A tryptophan in a surface loop is the landmark of this site on a galectin from Oryzias, a member of a sugar-binding protein family. The binder is a nanobody, numbered sequentially along its chain. All structures and outcomes here are computed, and none has been tested in the laboratory.

Target sequence: MAPNMVIQNMPFKVGQTVAIAGTNTPNAANFSVNIGHNDENYALHLNPRFDACGQRNTIVCNSLEKGCWKEEVFPGGFGFFKGKNFKIIIKLTCGGFLITLPDGFQFTFPNRLHSDEYSYFCFVGDVSIRSVEIY

Starting nanobody: QVQLVESGGGLVQAGGSLRLSCAASGYTSSLIAIGWYRQAPGKERELVAGIMLSSGRTYYADSVKGRFTISRDNAKNTVYLQMNSLKPEDTAVYYCAAMDYRTLKLDYWGQGTQVTVSS

Backbone model:
Amino acid sequence: MAPNMVIQNMPFKVGQTVAIAGTNTPNAANFSVNIGHNDENYALHLNPRFDACGQRNTIVCNSLEKGCWKEEVFPGGFGFFKGKNFKIIIKLTCGGFLITLPDGFQFTFPNRLHSDEYSYFCFVGDVSIRSVEIY
Amino acid sequence: QVQLVESGGGLVQAGGSLRLSCAASGYTSSLIAIGWYRQAPGKERELVAGIMLSSGRTYYADSVKGRFTISRDNAKNTVYLQMNSLKPEDTAVYYCAAMDYRTLKLDYWGQGTQVTVSS
């Protein structure tokens, strides 16, 4: 198993925003943006699926808690294109993650791990990450 | 490591039914989706049905909608494909495959089980 990029020890705290800029590969099937404590504890698994396991142009969100996946959420929207640049904006709030997709669609995902800080990021699948900026 | 083992294939007359099983073993907590794929001679492998393991949300190819049902038994780490109203066009080797969250690829494939539908 080989995530494309892992960032450790980069604090992302309640009140902050992370901007993630990247490019999907020309034949992308899916990719994920993961924020949490480590590789078995994702507070946010954001998984845009172009065409993977029957999910087409679908956002799938979940949390991974001590190695166990929880309830999947299908928020709607999409806003990604094969071979094209994107920017995802994620704000961490007391209630959870406020996510803005490249087309401007917004949704929230609850903070199921109940931490006010996350410092582990990983990026998996058909994506190249250009920048990750916390402000 | 995950291993997938298919069973339940065989020879059946058109209009008949078969139930395929895909038993998963090993580090199955890494899996987020399982799909059934089929490959007829001279054709490319195609997704027939899929299931998201956490939600149970399903997908079916148009050619099998209303005839095939994917389901799972979490206690046994087994995914089933119930195939009803079988047609000669359903003749193929059927494979189950699983997606791992750490790669988002279909890293695990079974050996396949033959389904032959006679007219």

At the start, binder I32 and Y101 rest on that tryptophan, target W69. Each round mutates the parent, meaning the best nanobody so far.

Problem 1. Binder A33, in CDR1, lies against target C53. What does A33E do?

Solution. It is predicted to bind better and becomes the parent. Glutamate keeps the C53 contact and adds a salt bridge to target R49. That charge pairing probably outweighs the packing lost between binder M52 and R49, and between binder M99 and C53.

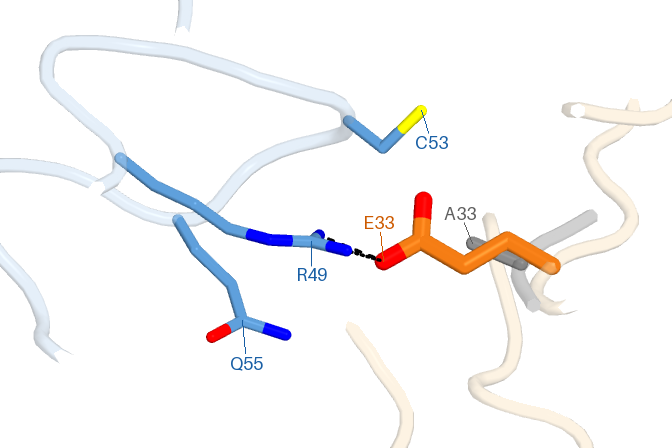
A33E, with the old side chain gray, the new one orange, and target R49, C53 and Q55 blue. Only one of the repeated predictions is pictured each time, with dashes for its possible hydrogen bonds; the text follows the consensus of the predictions, so the two can differ.

Problem 2. How does L104F, in CDR3, fare?

Solution. It ranks far lower. Leucine nestles against target N30, F31, S32 and V124, whereas the mutant cannot be placed reliably on the target. The ring may be too bulky for this spot.

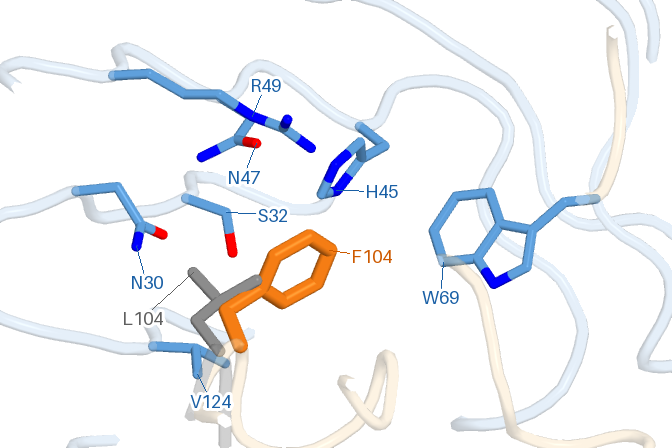
L104F near target N30, S32 and V124.

Problem 3. What follows from S29N in CDR1 together with S55G in CDR2?

Solution. The pair ranks higher, and both are carried forward. Binder position 29 only grazes target G67 and W69, before and after. Glycine gives up serine's side-chain hydrogen bond and packing with target E72 but keeps the backbone bond. These contacts do not explain the gain, and neither mutation can be credited alone.

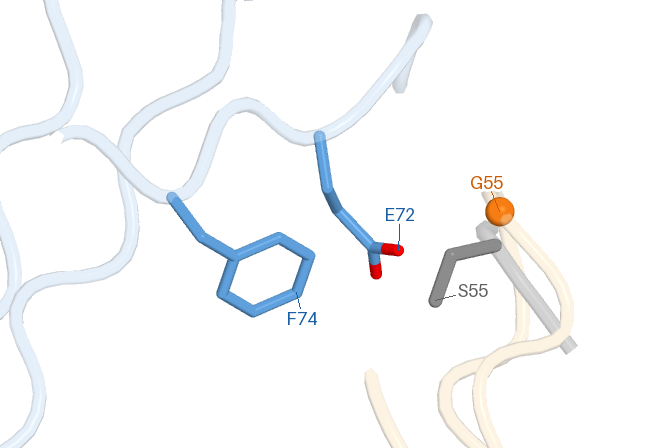
S55G beside target E72 and F74.

Problem 4. What happens with Y101L, in CDR3?

Solution. The mutant is a far poorer predicted binder. Tyrosine lies against target Y42, L64 and W69 and hydrogen-bonds to the backbone of target D39. Leucine loses L64 and the bond, probably through its shorter reach and lack of a hydroxyl. Binder M52 also leaves target F74.

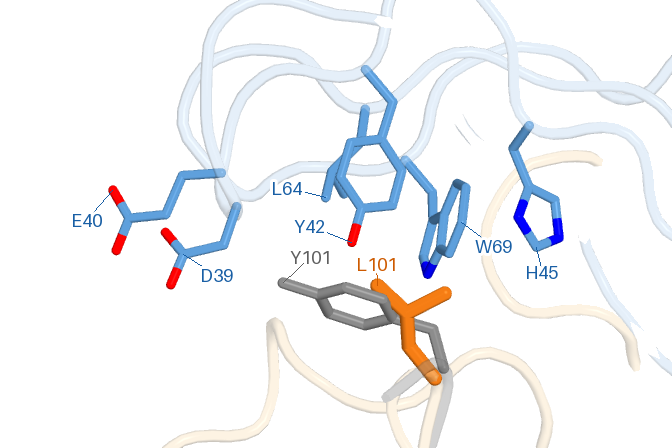
Y101L among target D39, Y42, L64 and W69.

Problem 5. L106I shifts a side-chain branch in CDR3. What is the effect?

Solution. It is predicted to bind worse. Leucine touches target C53, while isoleucine finds no lasting contact, perhaps because it branches closer to the backbone.

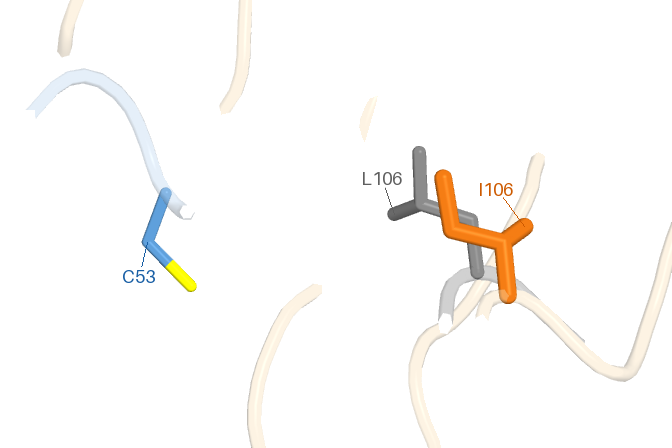
L106I beside target C53.

Problem 6. How do Y59M in CDR2 and T103E in CDR3 perform together?

Solution. They rank far lower. Methionine keeps target G54 and picks up Q55, but loses tyrosine's packing on target C53 and its hydrogen bond to that backbone. Glutamate stays against target M1 and adds a bond to its backbone. Losing C53 is a plausible cause, though the mutations are not tested separately.

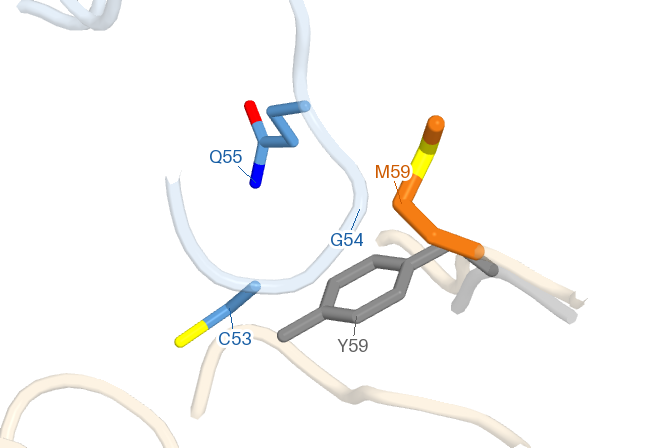
Y59M with target C53, G54 and Q55.

Problem 7. What if Y101N puts a small amide in place of the ring?

Solution. Predicted binding is far worse. Asparagine holds on to target W69 alone, losing D39, Y42 and L64. A polar group apparently cannot stand in for tyrosine's length and broad surface.

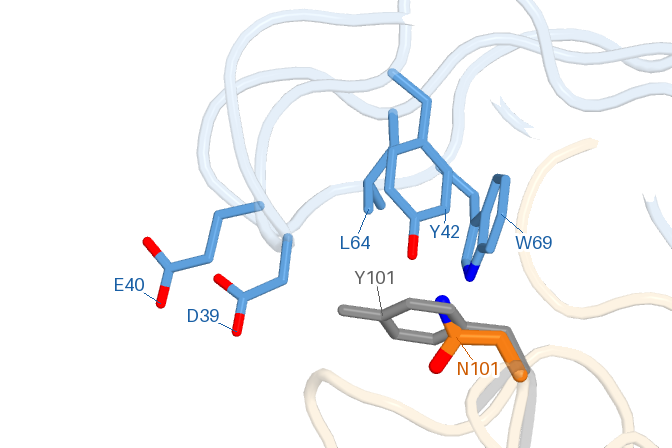
Y101N among target D39, Y42, L64 and W69.

Problem 8. What comes of combining L31I in CDR1 with R102N in CDR3?

Solution. The combination ranks far below the parent. Before and after, binder position 31 only brushes target W69, and position 102 skims target M1, A2, P3 and V124. Binder M99 gains contact with target C53. None of this accounts for the drop.

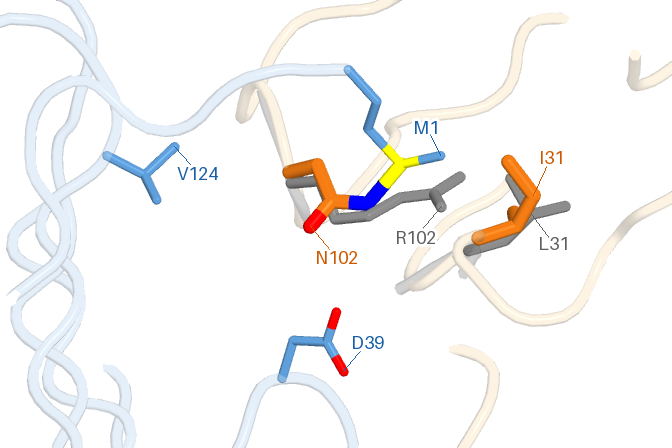
R102N and L31I, shown with target M1, D39 and V124.

Problem 9. What does R102N do by itself?

Solution. It too ranks far lower, so it suffices for a large loss without L31I. Its faint contacts persist, while binder Y59 gains target Q55 and binder M52 loses target F74. Arginine might support the loop's shape or complement nearby target D39, but the contacts leave the cause open.

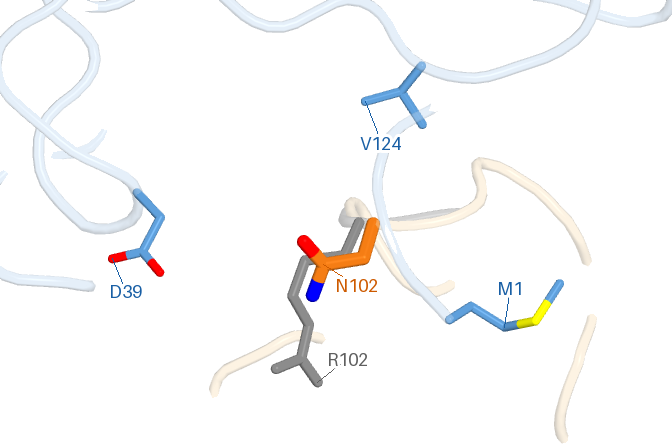
R102N near target M1, D39 and V124.

Problem 10. How does CDR2 respond to S54D?

Solution. The mutant is predicted to bind worse. Serine touches target W69 and hydrogen-bonds to target N62, E72 and the K70 backbone. Aspartate keeps W69 and N62 but brings a negative charge close to E72. Repulsion may shift the loop: among other changes, binder R57 approaches the likewise positive target R49, which loses its salt bridge to binder E33.

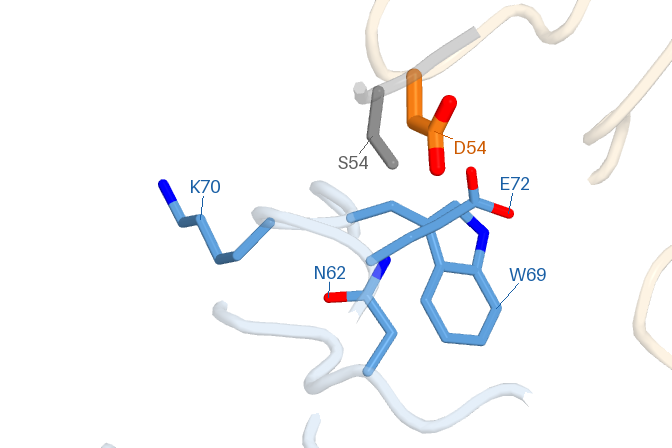
S54D among target N62, W69, K70 and E72.

Problem 11. And the uncharged counterpart, S54N?

Solution. This also ranks lower. Asparagine stays on target W69, but serine's hydrogen bonds give way to a backbone bond to target E72. Charge therefore seems not to be the whole story, and size may matter.

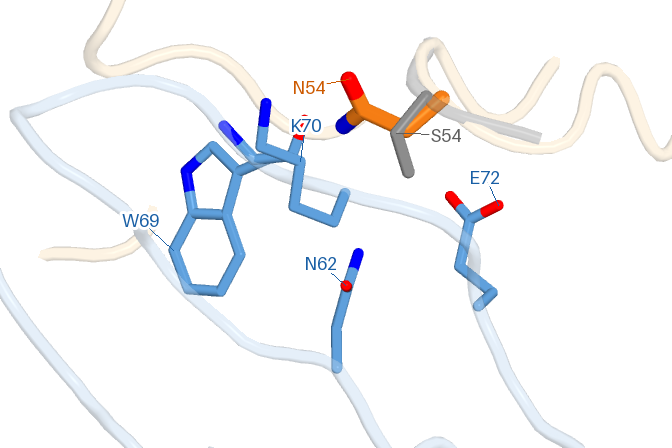
S54N among target N62, W69, K70 and E72.

Problem 12. L104I swaps leucine for its isomer. Where does it rank?

Solution. Far below the parent. Isoleucine preserves leucine's contacts, including the backbone bond to target N30, and adds target G125, while binder framework residue L47 parts from target C53. The contacts hardly explain so large a loss, though together with L104F it suggests that leucine's exact shape matters.

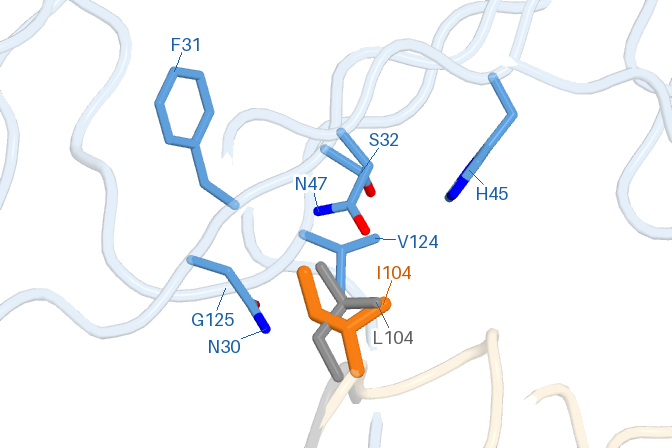
L104I with target N30, F31, S32, V124 and G125.

Problem 13. What does an acid do in Y101D?

Solution. It makes a much poorer predicted binder. Aspartate touches and hydrogen-bonds to target W69 but loses target D39, Y42 and L64. It is probably too short, and its charge may sit badly near target D39 and E40.

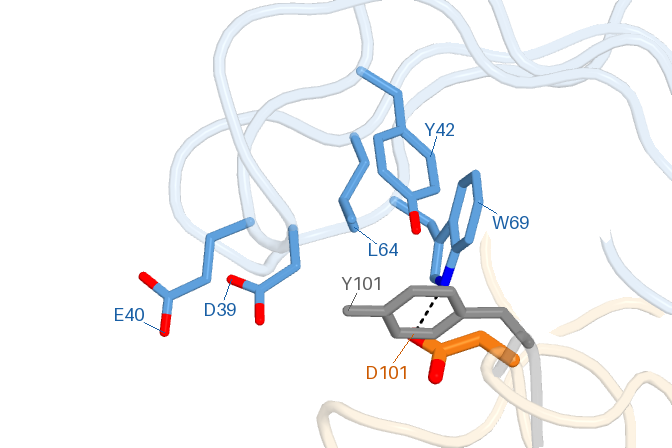
Y101D with target D39, E40, Y42, L64 and W69.

Problem 14. Y101F removes the hydroxyl. What results?

Solution. It ranks lower, though less severely than the other replacements here. Phenylalanine retains target Y42, L64 and W69 but cannot bond to the D39 backbone. Both ring and hydroxyl thus appear to contribute.

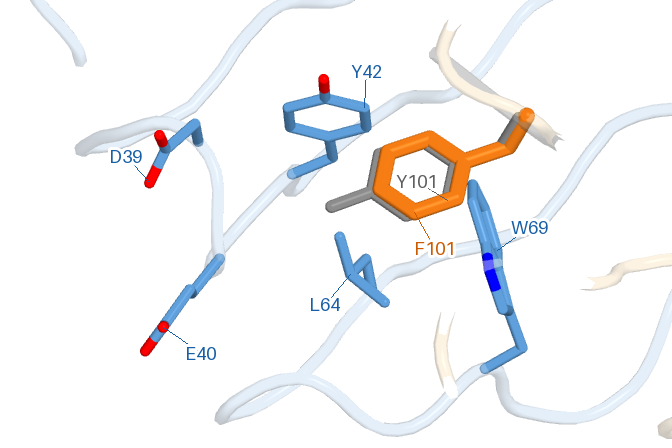
Y101F among target D39, Y42, L64 and W69.

Problem 15. S54T keeps a hydroxyl and adds a methyl group. How does it compare?

Solution. It is predicted to bind worse. Threonine keeps target W69 and a bond to E72, but loses those to target N62 and K70. The salt bridge from binder E33 to target R49 also goes, suggesting that added bulk disturbs the neighbouring interface.

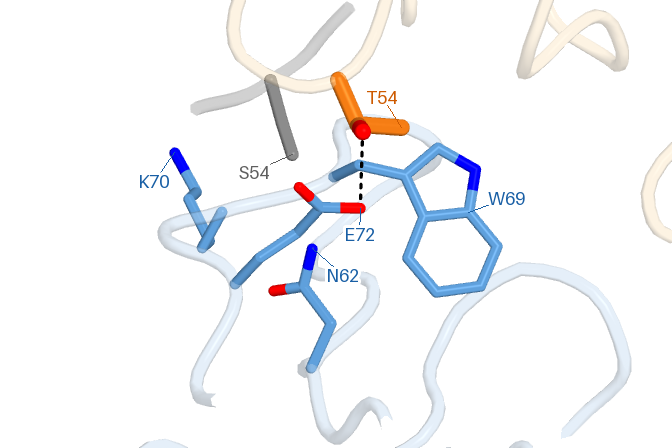
S54T among target N62, W69, K70 and E72.

Problem 16. What happens when M52E in CDR2 accompanies R102F?

Solution. The design ranks far lower. Methionine lies across target V60, E72 and F74, whereas glutamate keeps only E72, acid against acid. Phenylalanine gains target D39, but binder S54 and G55 lose their bonds to target N62 and E72, respectively. Repulsion and lost hydrophobic contact are plausible causes, yet removing arginine could also contribute.

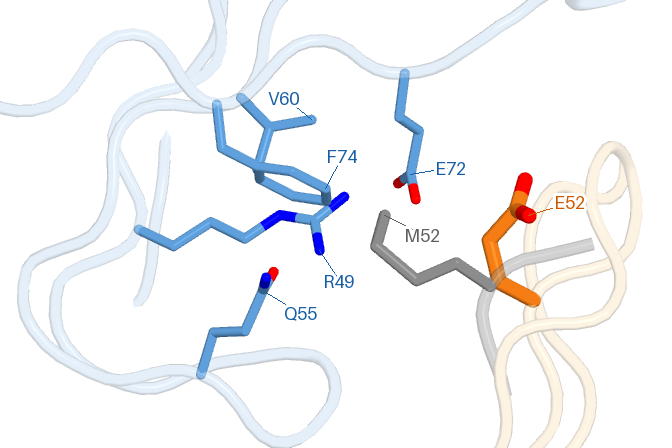
M52E near target R49, V60, E72 and F74.

Problem 17. S54G removes the side chain altogether. What is the outcome?

Solution. It is a better predicted binder and becomes the parent. Serine's contacts are replaced by a backbone bond to target E72. Binder G55 now pairs backbone to backbone with target K70, the backbone of binder L31 bonds to target W69, and binder I32 reaches target H45, although binder L47 leaves target C53. Glycine's smallness and flexibility may let the loops settle closer, consistent with the losses from larger residues here.

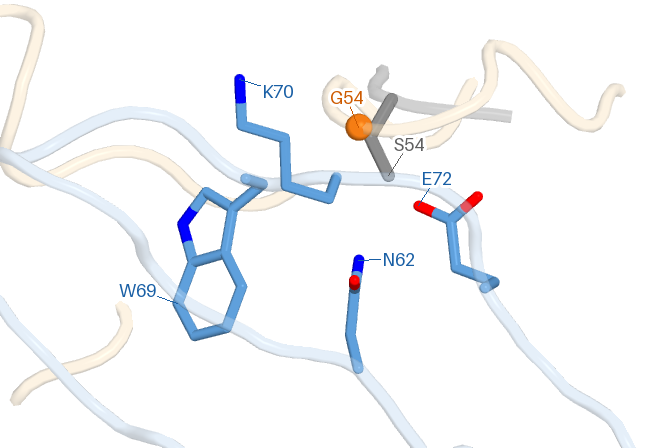
S54G among target N62, W69, K70 and E72.

The best design overall carries S29N, A33E, S54G and S55G. It ranks far above the start, and its interface is predicted with confidence.

Final nanobody: QVQLVESGGGLVQAGGSLRLSCAASGYTNSLIEIGWYRQAPGKERELVAGIMLGGGRTYYADSVKGRFTISRDNAKNTVYLQMNSLKPEDTAVYYCAAMDYRTLKLDYWGQGTQVTVSS

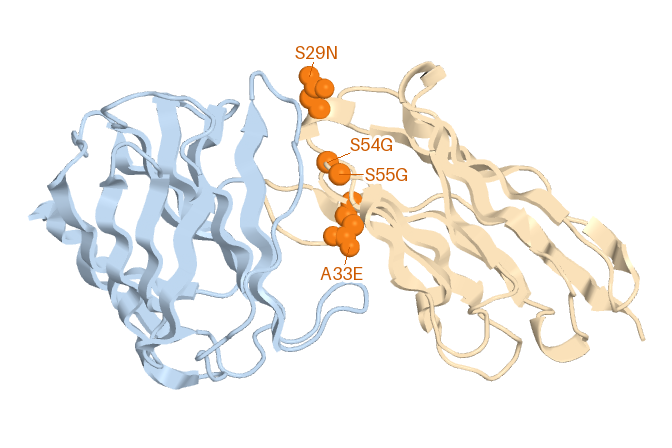
The final complex, with the target pale blue, the binder pale orange and the mutated positions as orange spheres.

In CDR3, the predictions favor tyrosine at binder position 101, with its ring against target Y42, L64 and W69 and its hydroxyl at the D39 backbone. They also favor leucine at 104, against target N30, F31, S32 and V124, and leucine at 106, against target C53. Arginine is preferred to asparagine at 102 despite scant contact. Binder K105 pairs with target D126, though no mutation tests its value.

In CDR1 and CDR2, the favored design has glutamate at 33 to meet target R49, and glycines at 54 and 55 that bond through their backbones to target E72 and K70. On the less direct evidence of paired mutations, which also applies to position 55, it keeps a hydrophobic methionine at 52 over target V60 and F74, and tyrosine at 59 against target C53.

The predictions argue against acids beside target E72, residues larger than serine at binder position 54, loss of the ring or hydroxyl at 101, a bulky ring at 104, and isoleucine at either 104 or 106.